Designing an antibody Fv against the OCT domain of Obg

The binder, an antibody Fv, covers a surface where helices meet strands on the OCT domain of the GTPase Obg from Lacticaseibacillus casei. Its heavy CDR3 loop lies across the helices and along the domain's last strand, while the light chain reaches neighbouring strands and loops.

Target sequence: YKYQPEPALKVTRDSDGTFVLTGDKIERAFKMANLDHEDGAMRFARQLRSMGVDDALRDAGAESGDLVAIDDFTFEFVE

Starting design: VH: EVQLVESGAEVKKPGSSVKVSCKASGDSFSDYLYSWVRQAPGQGLEWMGGIIPIRGTANYAQKFQGRVTITADESTSTAYMELSSLRSEDTAVYYCARQGGKLLGFFITKFYLAVWGQGTTVTVSS VL: QSALTQPASVSGSLGQSVTISCTGSSSDIRNLVQVSWYQQHPGKAPNLMIYDKNRASGVSNRFSGSKSGNTASLTISGLQAEDEADYYCSSYRGKGRIVFGGGTKLTVL

Predicted starting complex, target first:
Amino acid sequence: YKYQPEPALKVTRDSDGTFVLTGDKIERAFKMANLDHEDGAMRFARQLRSMGVDDALRDAGAESGDLVAIDDFTFEFVE
Amino acid sequence: EVQLVESGAEVKKPGSSVKVSCKASGDSFSDYLYSWVRQAPGQGLEWMGGIIPIRGTANYAQKFQGRVTITADESTSTAYMELSSLRSEDTAVYYCARQGGKLLGFFITKFYLAVWGQGTTVTVSS
Amino acid sequence: QSALTQPASVSGSLGQSVTISCTGSSSDIRNLVQVSWYQQHPGKAPNLMIYDKNRASGVSNRFSGSKSGNTASLTISGLQAEDEADYYCSSYRGKGRIVFGGGTKLTVL
Repeated sequence: YKYQPEPALKVTRDSDGTFVLTGDKIERAFKMANLDHEDGAMRFARQLRSMGVDDALRDAGAESGDLVAIDDFTFEFVE
Repeated sequence: EVQLVESGAEVKKPGSSVKVSCKASGDSFSDYLYSWVRQAPGQGLEWMGGIIPIRGTANYAQKFQGRVTITADESTSTAYMELSSLRSEDTAVYYCARQGGKLLGFFITKFYLAVWGQGTTVTVSS
Repeated sequence: QSALTQPASVSGSLGQSVTISCTGSSSDIRNLVQVSWYQQHPGKAPNLMIYDKNRASGVSNRFSGSKSGNTASLTISGLQAEDEADYYCSSYRGKGRIVFGGGTKLTVL
């Protein structure tokens, strides 16, 4: 296993206007998340906030109600 | 387990308004998305709008913008839908429904309508 | 016209399998979470059957959902008389917006 410098959190936008999140940390957090249970989903939400996901989405122009994707998982940003 | 109980059937004249209530019984109310869906006789399901009670802001289908008002009262665990300027084509069954996922910090993940009210028949005739 | 297209009707014999399709534009399904399926018997409220690839609580394993490209499918195996109903697909487009297909009447022969 070798370390490569990667962009931390990257926010892009697809052709349908969905915000796409990429980066090793956020993708790992998603793979480890237990989103079928409320406690796991709440923990995941805190992890995303600690990584600055909410601020990064706002900086990219996201508004409440916009769709956000990590890999094949989609959620709605709410303020 | 939550149940949604809607108000009784209504007969209305064209040009009037109707307000349908949807009382949630069970555990949580304020942090779920509640939607209103109608179905005209022999027709399909049509989404009208929805609200997350703790946020207070409703979203509406473009077709109903300006005629529909969706509100929620957290103290009574009740959502409301009011449709104004009624026409005969507004004759339909009006359902309230709750989405499966609650608000989780700054996101929602479960967008399906898990719990449905029994429906309220609104008849618009002269 | 509906943004999600379903056949108006399908039929199958007792014990057989049927598949109901739900086809949208590239933006309706590819970018939305949880295409879901509802069953509605006459005079009754719709009932959630499938969300994404999962069955709702209490739903028989005869019901399954799948998605490929721009088409979602509901498959009902081992058809029974009580499966005769209307079936609706839906998808989510953000900001509270829900889009329903036009509905499919399933007749069990």

Nothing here is measured in a laboratory: all structures and outcomes are computed. Numbering is sequential along each chain, and binder residues are marked heavy or light. Each variant is built on and compared with the working design, the best one so far.

Variant 1. What follows from light S27K and light G94Y?

Result: Predicted binding is probably reduced, so the starting design stays. Light K27 loses the serine's faint contact with target D16. Light G94 lies near target G65, L67 and E76, but the much larger tyrosine only grazes G65. Next door, light K95 loses its salt bridge to target D66 and its backbone hydrogen bond to target E76, which may reflect a disturbed loop.

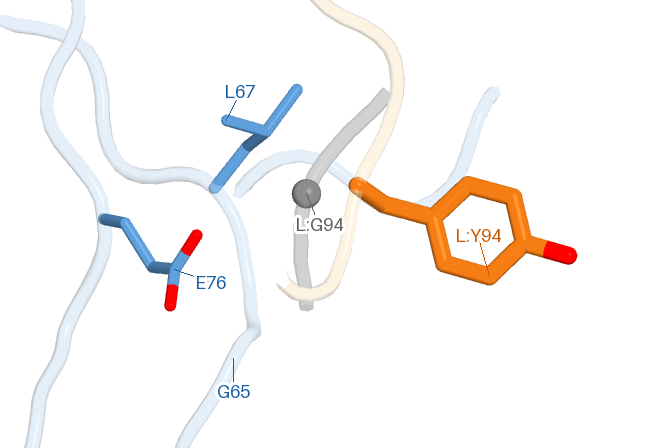
Light G94Y beside target G65, L67 and E76, with the old side chain gray, the new one orange and target residues blue. Dashes in these pictures mark polar contacts in a single prediction; only those that persist from model to model count as bonds in the text.

Variant 2. How do heavy F106G and light N31S fare?

Result: Predicted binding is about the same, and neither change is kept. Glycine gives up the ring's packing against target L48, R49, V53, D54 and F77 but retains the backbone hydrogen bond to V78. Neighbours may compensate: heavy F107 reaches target F77, and the heavy G105 backbone bonds to target R49. Light position 31 makes no lasting contact either way.

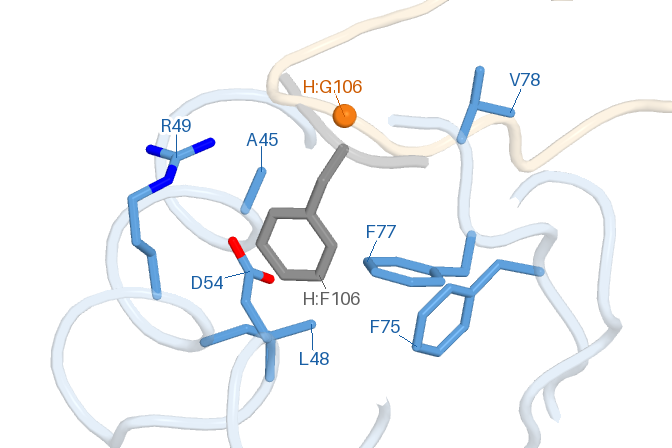
Heavy F106G with target L48, R49, D54, F77 and V78.

Variant 3. What do heavy T109G and heavy F111Y do?

Result: The pair is expected to hurt and is dropped. Heavy T109 rests against target F73, and heavy F111 against target F75 and E76, whereas their replacements only skim that strand. Light K95 also loses its bonds to target D66 and E76. Looser packing along the strand is a plausible cause, though the two changes cannot be separated.

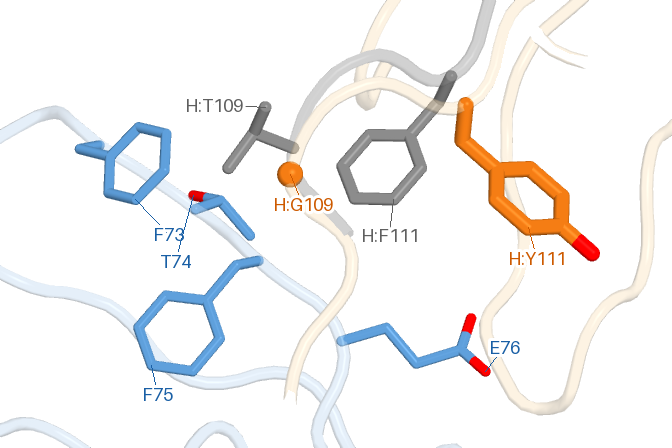
Heavy T109G and F111Y with target F73, T74, F75 and E76.

Variant 4. What if heavy F106G comes with heavy L104I?

Result: Predicted binding is essentially unchanged, as is the working design. Heavy I104 keeps the leucine's contacts with target A41 and M42 and adds A45. Heavy G106 again holds only its backbone bond, while heavy F107 leaves target A45 and gains V53 and F77. The loop seems able to rearrange around the missing ring.

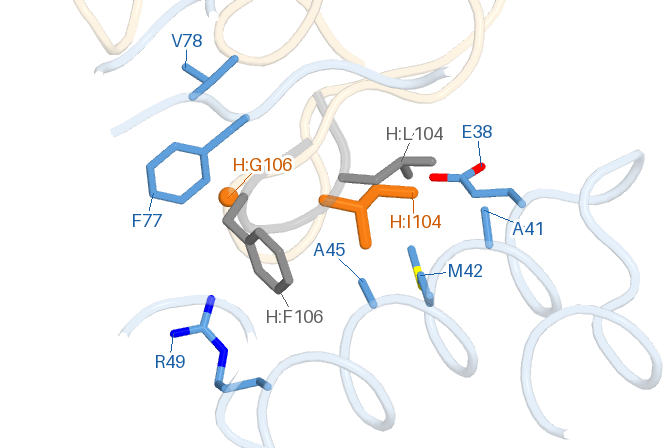
Heavy F106G and L104I with target A41, M42, A45, R49, F77 and V78.

Variant 5. What is the effect of heavy I52L and heavy K102R?

Result: Predicted binding is improved, and both changes enter the working design. Like the lysine, heavy R102 lies against target E38 and forms a salt bridge with it. Heavy L52 comes just within reach of target V78, and heavy L104, F106 and F107 gain contacts with target E38, A45 and F44, respectively. Arginine's broad charged group may seat the loop better on the helix, but the gain belongs to the pair.

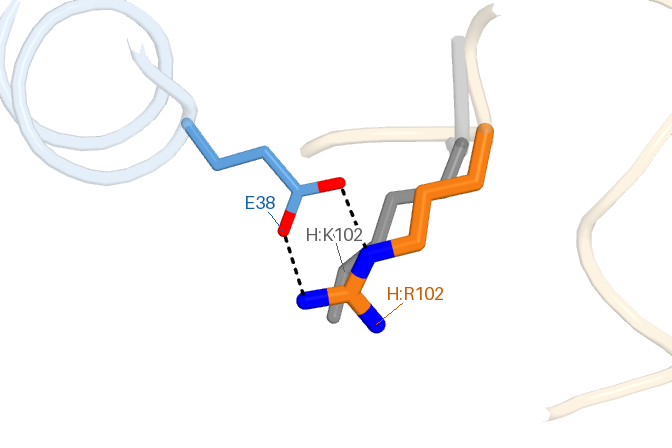
Heavy K102R with target E38.

Variant 6. What happens with heavy L103M and light R30H?

Result: These changes are expected to hurt, and both are set aside. Heavy M103 meets target V78 as leucine does. In the working design, light R30 forms a salt bridge with target D14 and touches T18 and A69; histidine instead hydrogen-bonds to target D16. Losing the charge pair may matter, as may the lost packing of heavy F106 on target A45 and light V33 on target T74.

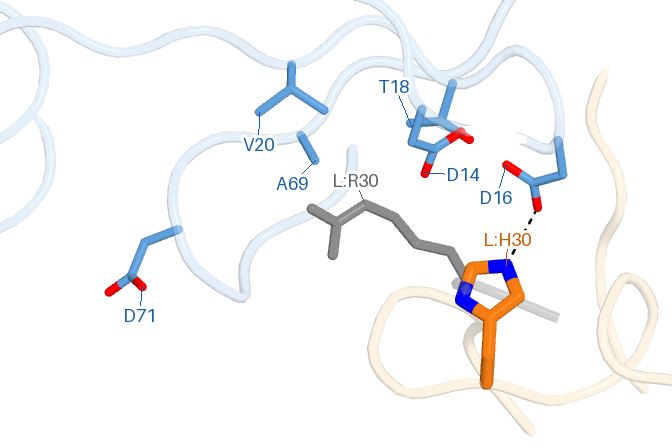
Light R30H with target D14, D16, T18 and A69.

Variant 7. How does the design respond to heavy I108F and heavy T109S?

Result: No real difference in binding is predicted, so neither is adopted. Heavy F108 keeps the backbone hydrogen bond to target E76, and its side chain moves from target V78 to E76. Heavy S109 retains target F73 and adds F75. Meanwhile heavy L104 and F106 lose contact with target E38 and A45, so gains and losses may cancel.

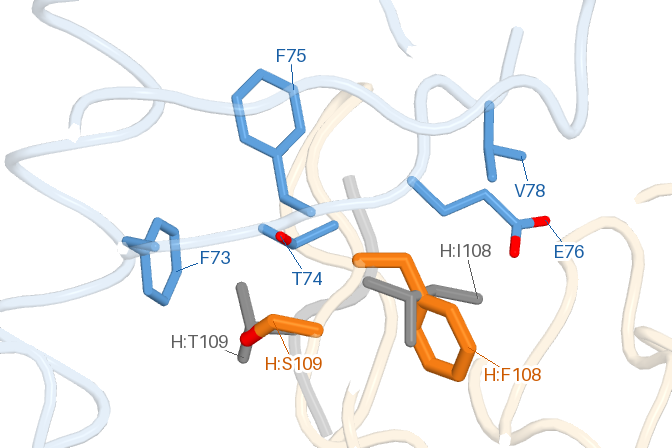
Heavy I108F and T109S with target F73, F75, E76 and V78.

Variant 8. What comes of heavy F107W, heavy T109Y and light G94L?

Result: Predicted binding is greatly reduced, and the variant is discarded. Heavy W107 gains target F73 but loses the phenylalanine's contacts with A41 and L48. Heavy Y109 extends beyond target F73 to L35, A41 and F75, and light L94 settles on target L67. Despite these additions, heavy L104 and F106 lose helix contacts, suggesting that the combined bulk displaces the loop.

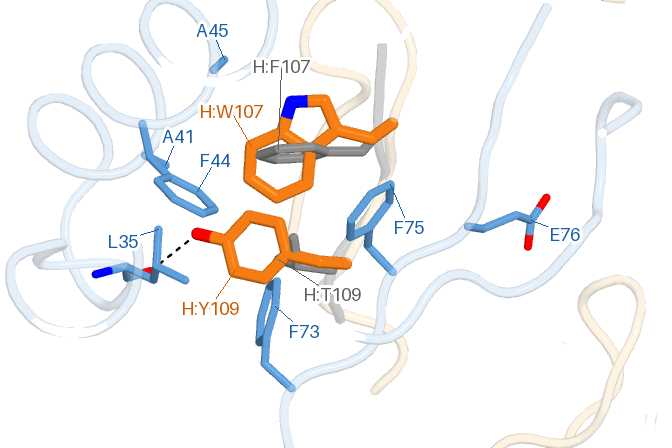
Heavy F107W and T109Y with target L35, A41, F44, A45, F73 and F75.

Variant 9. What about heavy F106D with heavy T109S?

Result: This combination is expected to hurt and is not kept. Heavy D106 forms a salt bridge with target R49, but sheds much of the ring's hydrophobic packing and sits close to the like charge of target D54. Heavy S109 again adds target F75. Since variants with glycine at heavy 106 hold level, the misplaced charge is a likelier cause than the missing ring.

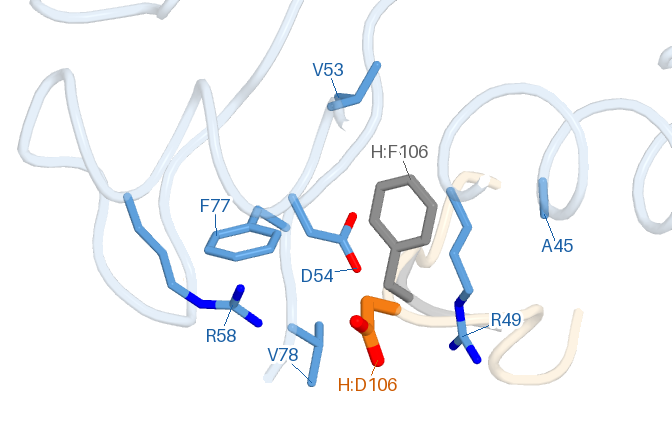
Heavy F106D with target R49, V53, D54 and F77.

Variant 10. How do heavy G105E and heavy T109S perform together?

Result: They are expected to help, and the working design takes both. Where heavy G105 only brushes target M42, glutamate lies against A45 and R46 and forms salt bridges with R46 and R49. Heavy S109 adds target F75 to its contact with F73. An acid plausibly suits this basic stretch of helix, although neither change is tested alone.

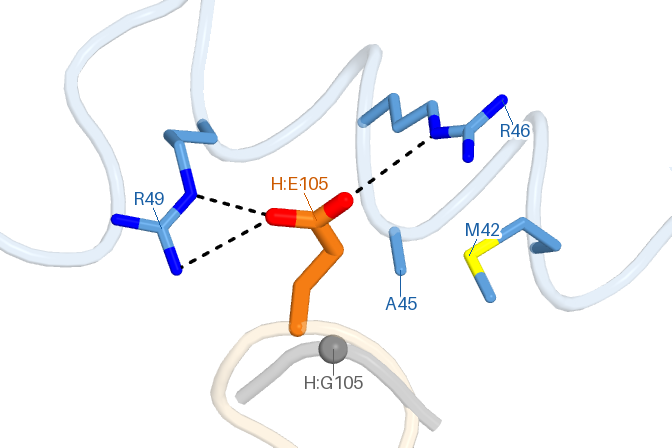
Heavy G105E with target M42, A45, R46 and R49.

Variant 11. What do heavy F111L, light I29K and light G94S bring?

Result: Predicted binding is slightly improved, and all three are carried forward. Their own contacts do not explain it. Heavy L111 sits more loosely on target F75 and E76 than phenylalanine does, light K29 eases away from target D16, and light S94 remains peripheral. The benefit may be indirect, since light N31 now packs against target D16 and hydrogen-bonds to it.

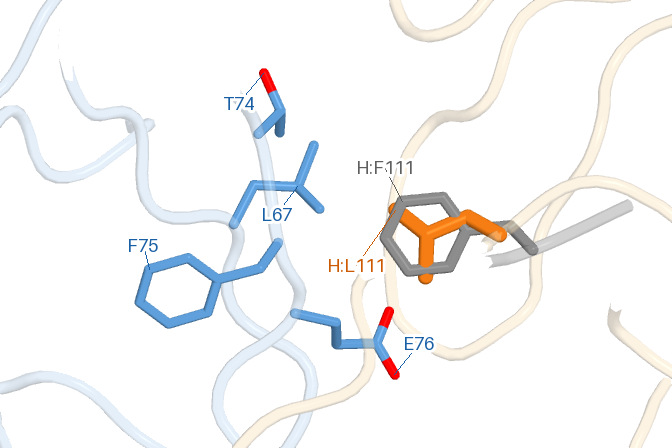
Heavy F111L with target L67, T74, F75 and E76.

Variant 12. What follows from heavy I108R and light K95A?

Result: Predicted binding stays about level, and the working design stands. Heavy R108 preserves the backbone bond to target E76 and the packing on V78, and adds a salt bridge with E76. Light A95 stops packing on target G65, but its backbone bonds to G65 and E76. The new charge pair may do little more than repay the cost of shedding water.

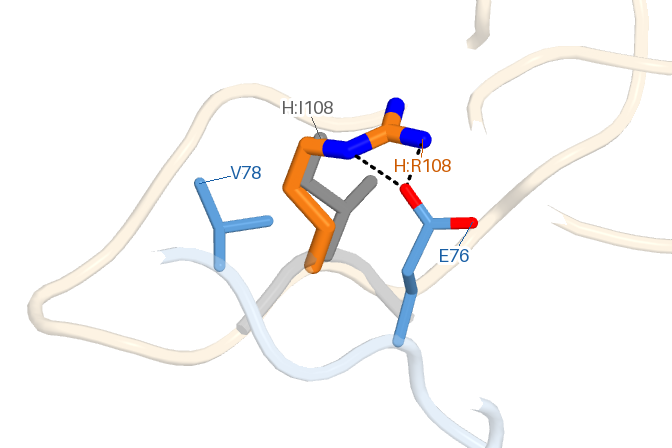
Heavy I108R with target E76 and V78.

Variant 13. How do heavy R55Y, light R30H and light Y92V fare?

Result: Together they are expected neither to help nor to hurt, and none is kept. Heavy Y55 trades a hydrogen bond to target E79 for packing on V78. Light H30 bonds to target D14, whereas the arginine by now only grazes D16. Light V92 loses the tyrosine's hydrogen bond to target E76 and most of its packing. These exchanges may offset one another.

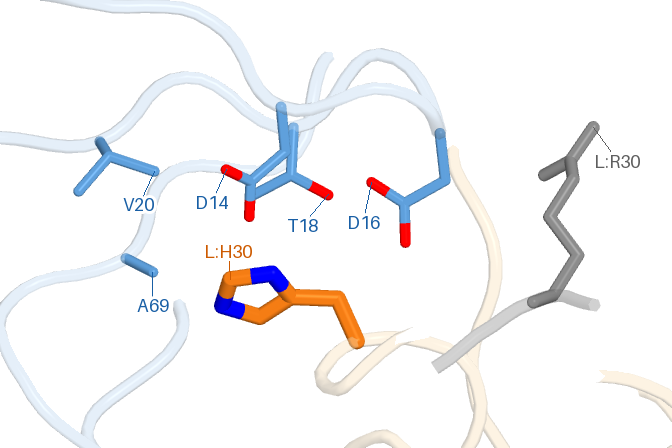
Light R30H with target D14, D16 and T18, the old binder laid onto the new pose.

Variant 14. What happens with light R30S and light V33I?

Result: Predicted binding is probably reduced, so both are left out. Light S30 loses the arginine's marginal contact with target D16. Light I33, though larger than valine, sits less closely on target L67 and T74. Light N31 also loses packing and a backbone bond to target D16, which suggests a poorer fit for light CDR1 as a whole.

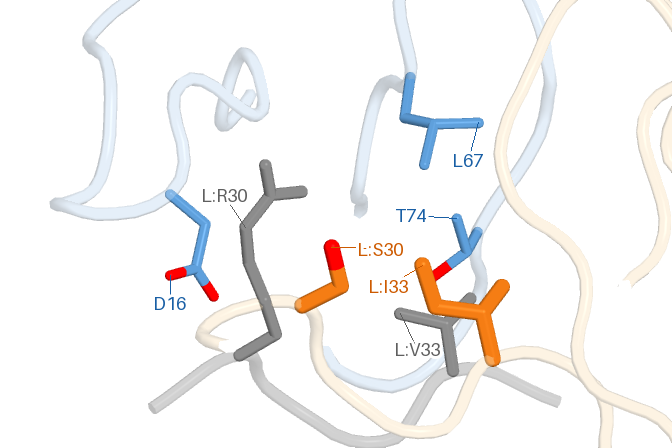
Light V33I and R30S with target D16, L67 and T74.

Variant 15. What is the effect of heavy I108W and light R93T?

Result: The pair is expected to hurt badly and is rejected. Heavy W108 keeps the backbone bond to target E76 and the contact with V78, adding packing on E76. Light position 93 hardly meets target L67 in either form. Heavy F106 loses target F75, and light N31 loosens from target D16. Tryptophan's bulk may strain the fit, but the contacts do not account for so large a drop.

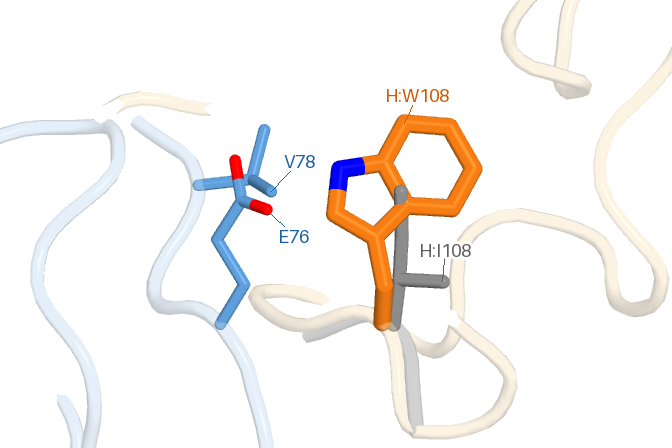
Heavy I108W with target E76 and V78.

Variant 16. What comes of heavy F107M and heavy L111Q?

Result: Predicted binding is roughly unchanged, and neither is retained. Heavy M107 keeps target A45 and F75, loses F44 and L48, and gains F73. Heavy Q111 replaces the leucine's faint contacts with a hydrogen bond to target E76, while light N31 loses its bonds to target D16. Flexible, hydrophobic methionine may be an adequate substitute for the ring.

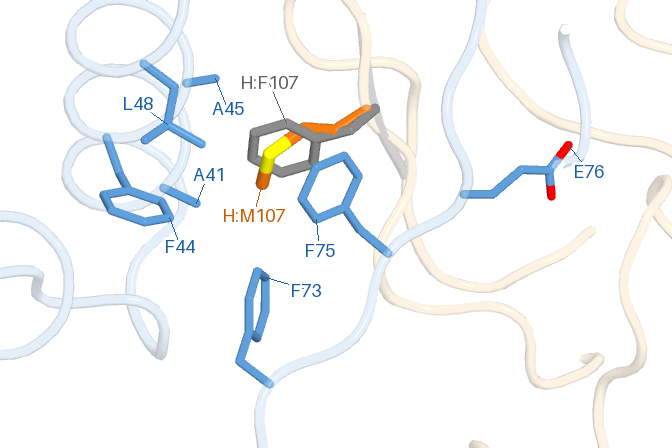
Heavy F107M with target F44, A45, L48, F73 and F75.

The best design overall is variant 11, whose predicted binding is greatly improved over the start and whose interface is modelled with confidence. It carries heavy I52L, K102R, G105E, T109S and F111L, with light I29K and G94S.

Final design: VH: EVQLVESGAEVKKPGSSVKVSCKASGDSFSDYLYSWVRQAPGQGLEWMGGILPIRGTANYAQKFQGRVTITADESTSTAYMELSSLRSEDTAVYYCARQGGRLLEFFISKLYLAVWGQGTTVTVSS VL: QSALTQPASVSGSLGQSVTISCTGSSSDKRNLVQVSWYQQHPGKAPNLMIYDKNRASGVSNRFSGSKSGNTASLTISGLQAEDEADYYCSSYRSKGRIVFGGGTKLTVL

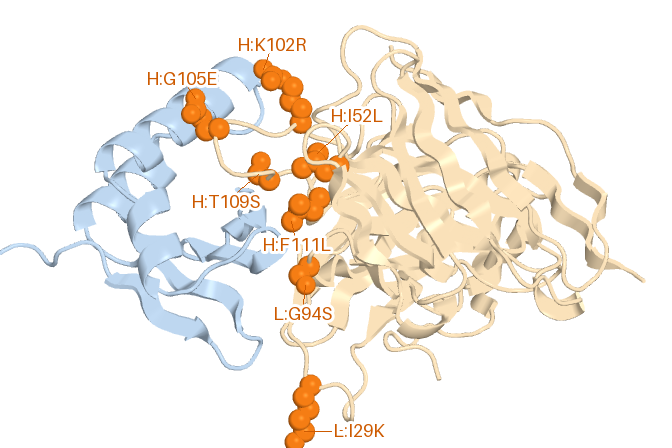
The whole final complex, with the target pale blue, the binder pale orange and side chains that differ from the start as orange spheres.

The predictions favor a binder whose heavy CDR3 carries the interface, with matched charges beside a hydrophobic centre. Arginine at heavy 102 faces target E38, and glutamate at heavy 105 faces target R46 and R49, though each arrives with a companion change. Hydrophobic side chains at heavy 104 and 107 cover the helix and target F75, while the backbones of heavy 106 and 108 pair with target V78 and E76. The ring at heavy 106 appears dispensable, and serine or threonine suits heavy 109. In the light chain, the favored design holds N31 on target D16, V33 on target L67 and T74, and Y92 on target E76, although some of these contacts can be traded for others.

The predictions argue against an acid at heavy 106 beside target D54, and against combinations that loosen heavy 109 and 111 together or, less certainly, pull light CDR1 away. The largest predicted losses come in variants with tryptophan at heavy 108, or tryptophan at heavy 107 alongside tyrosine at heavy 109, so such bulk is best avoided even where it adds contacts.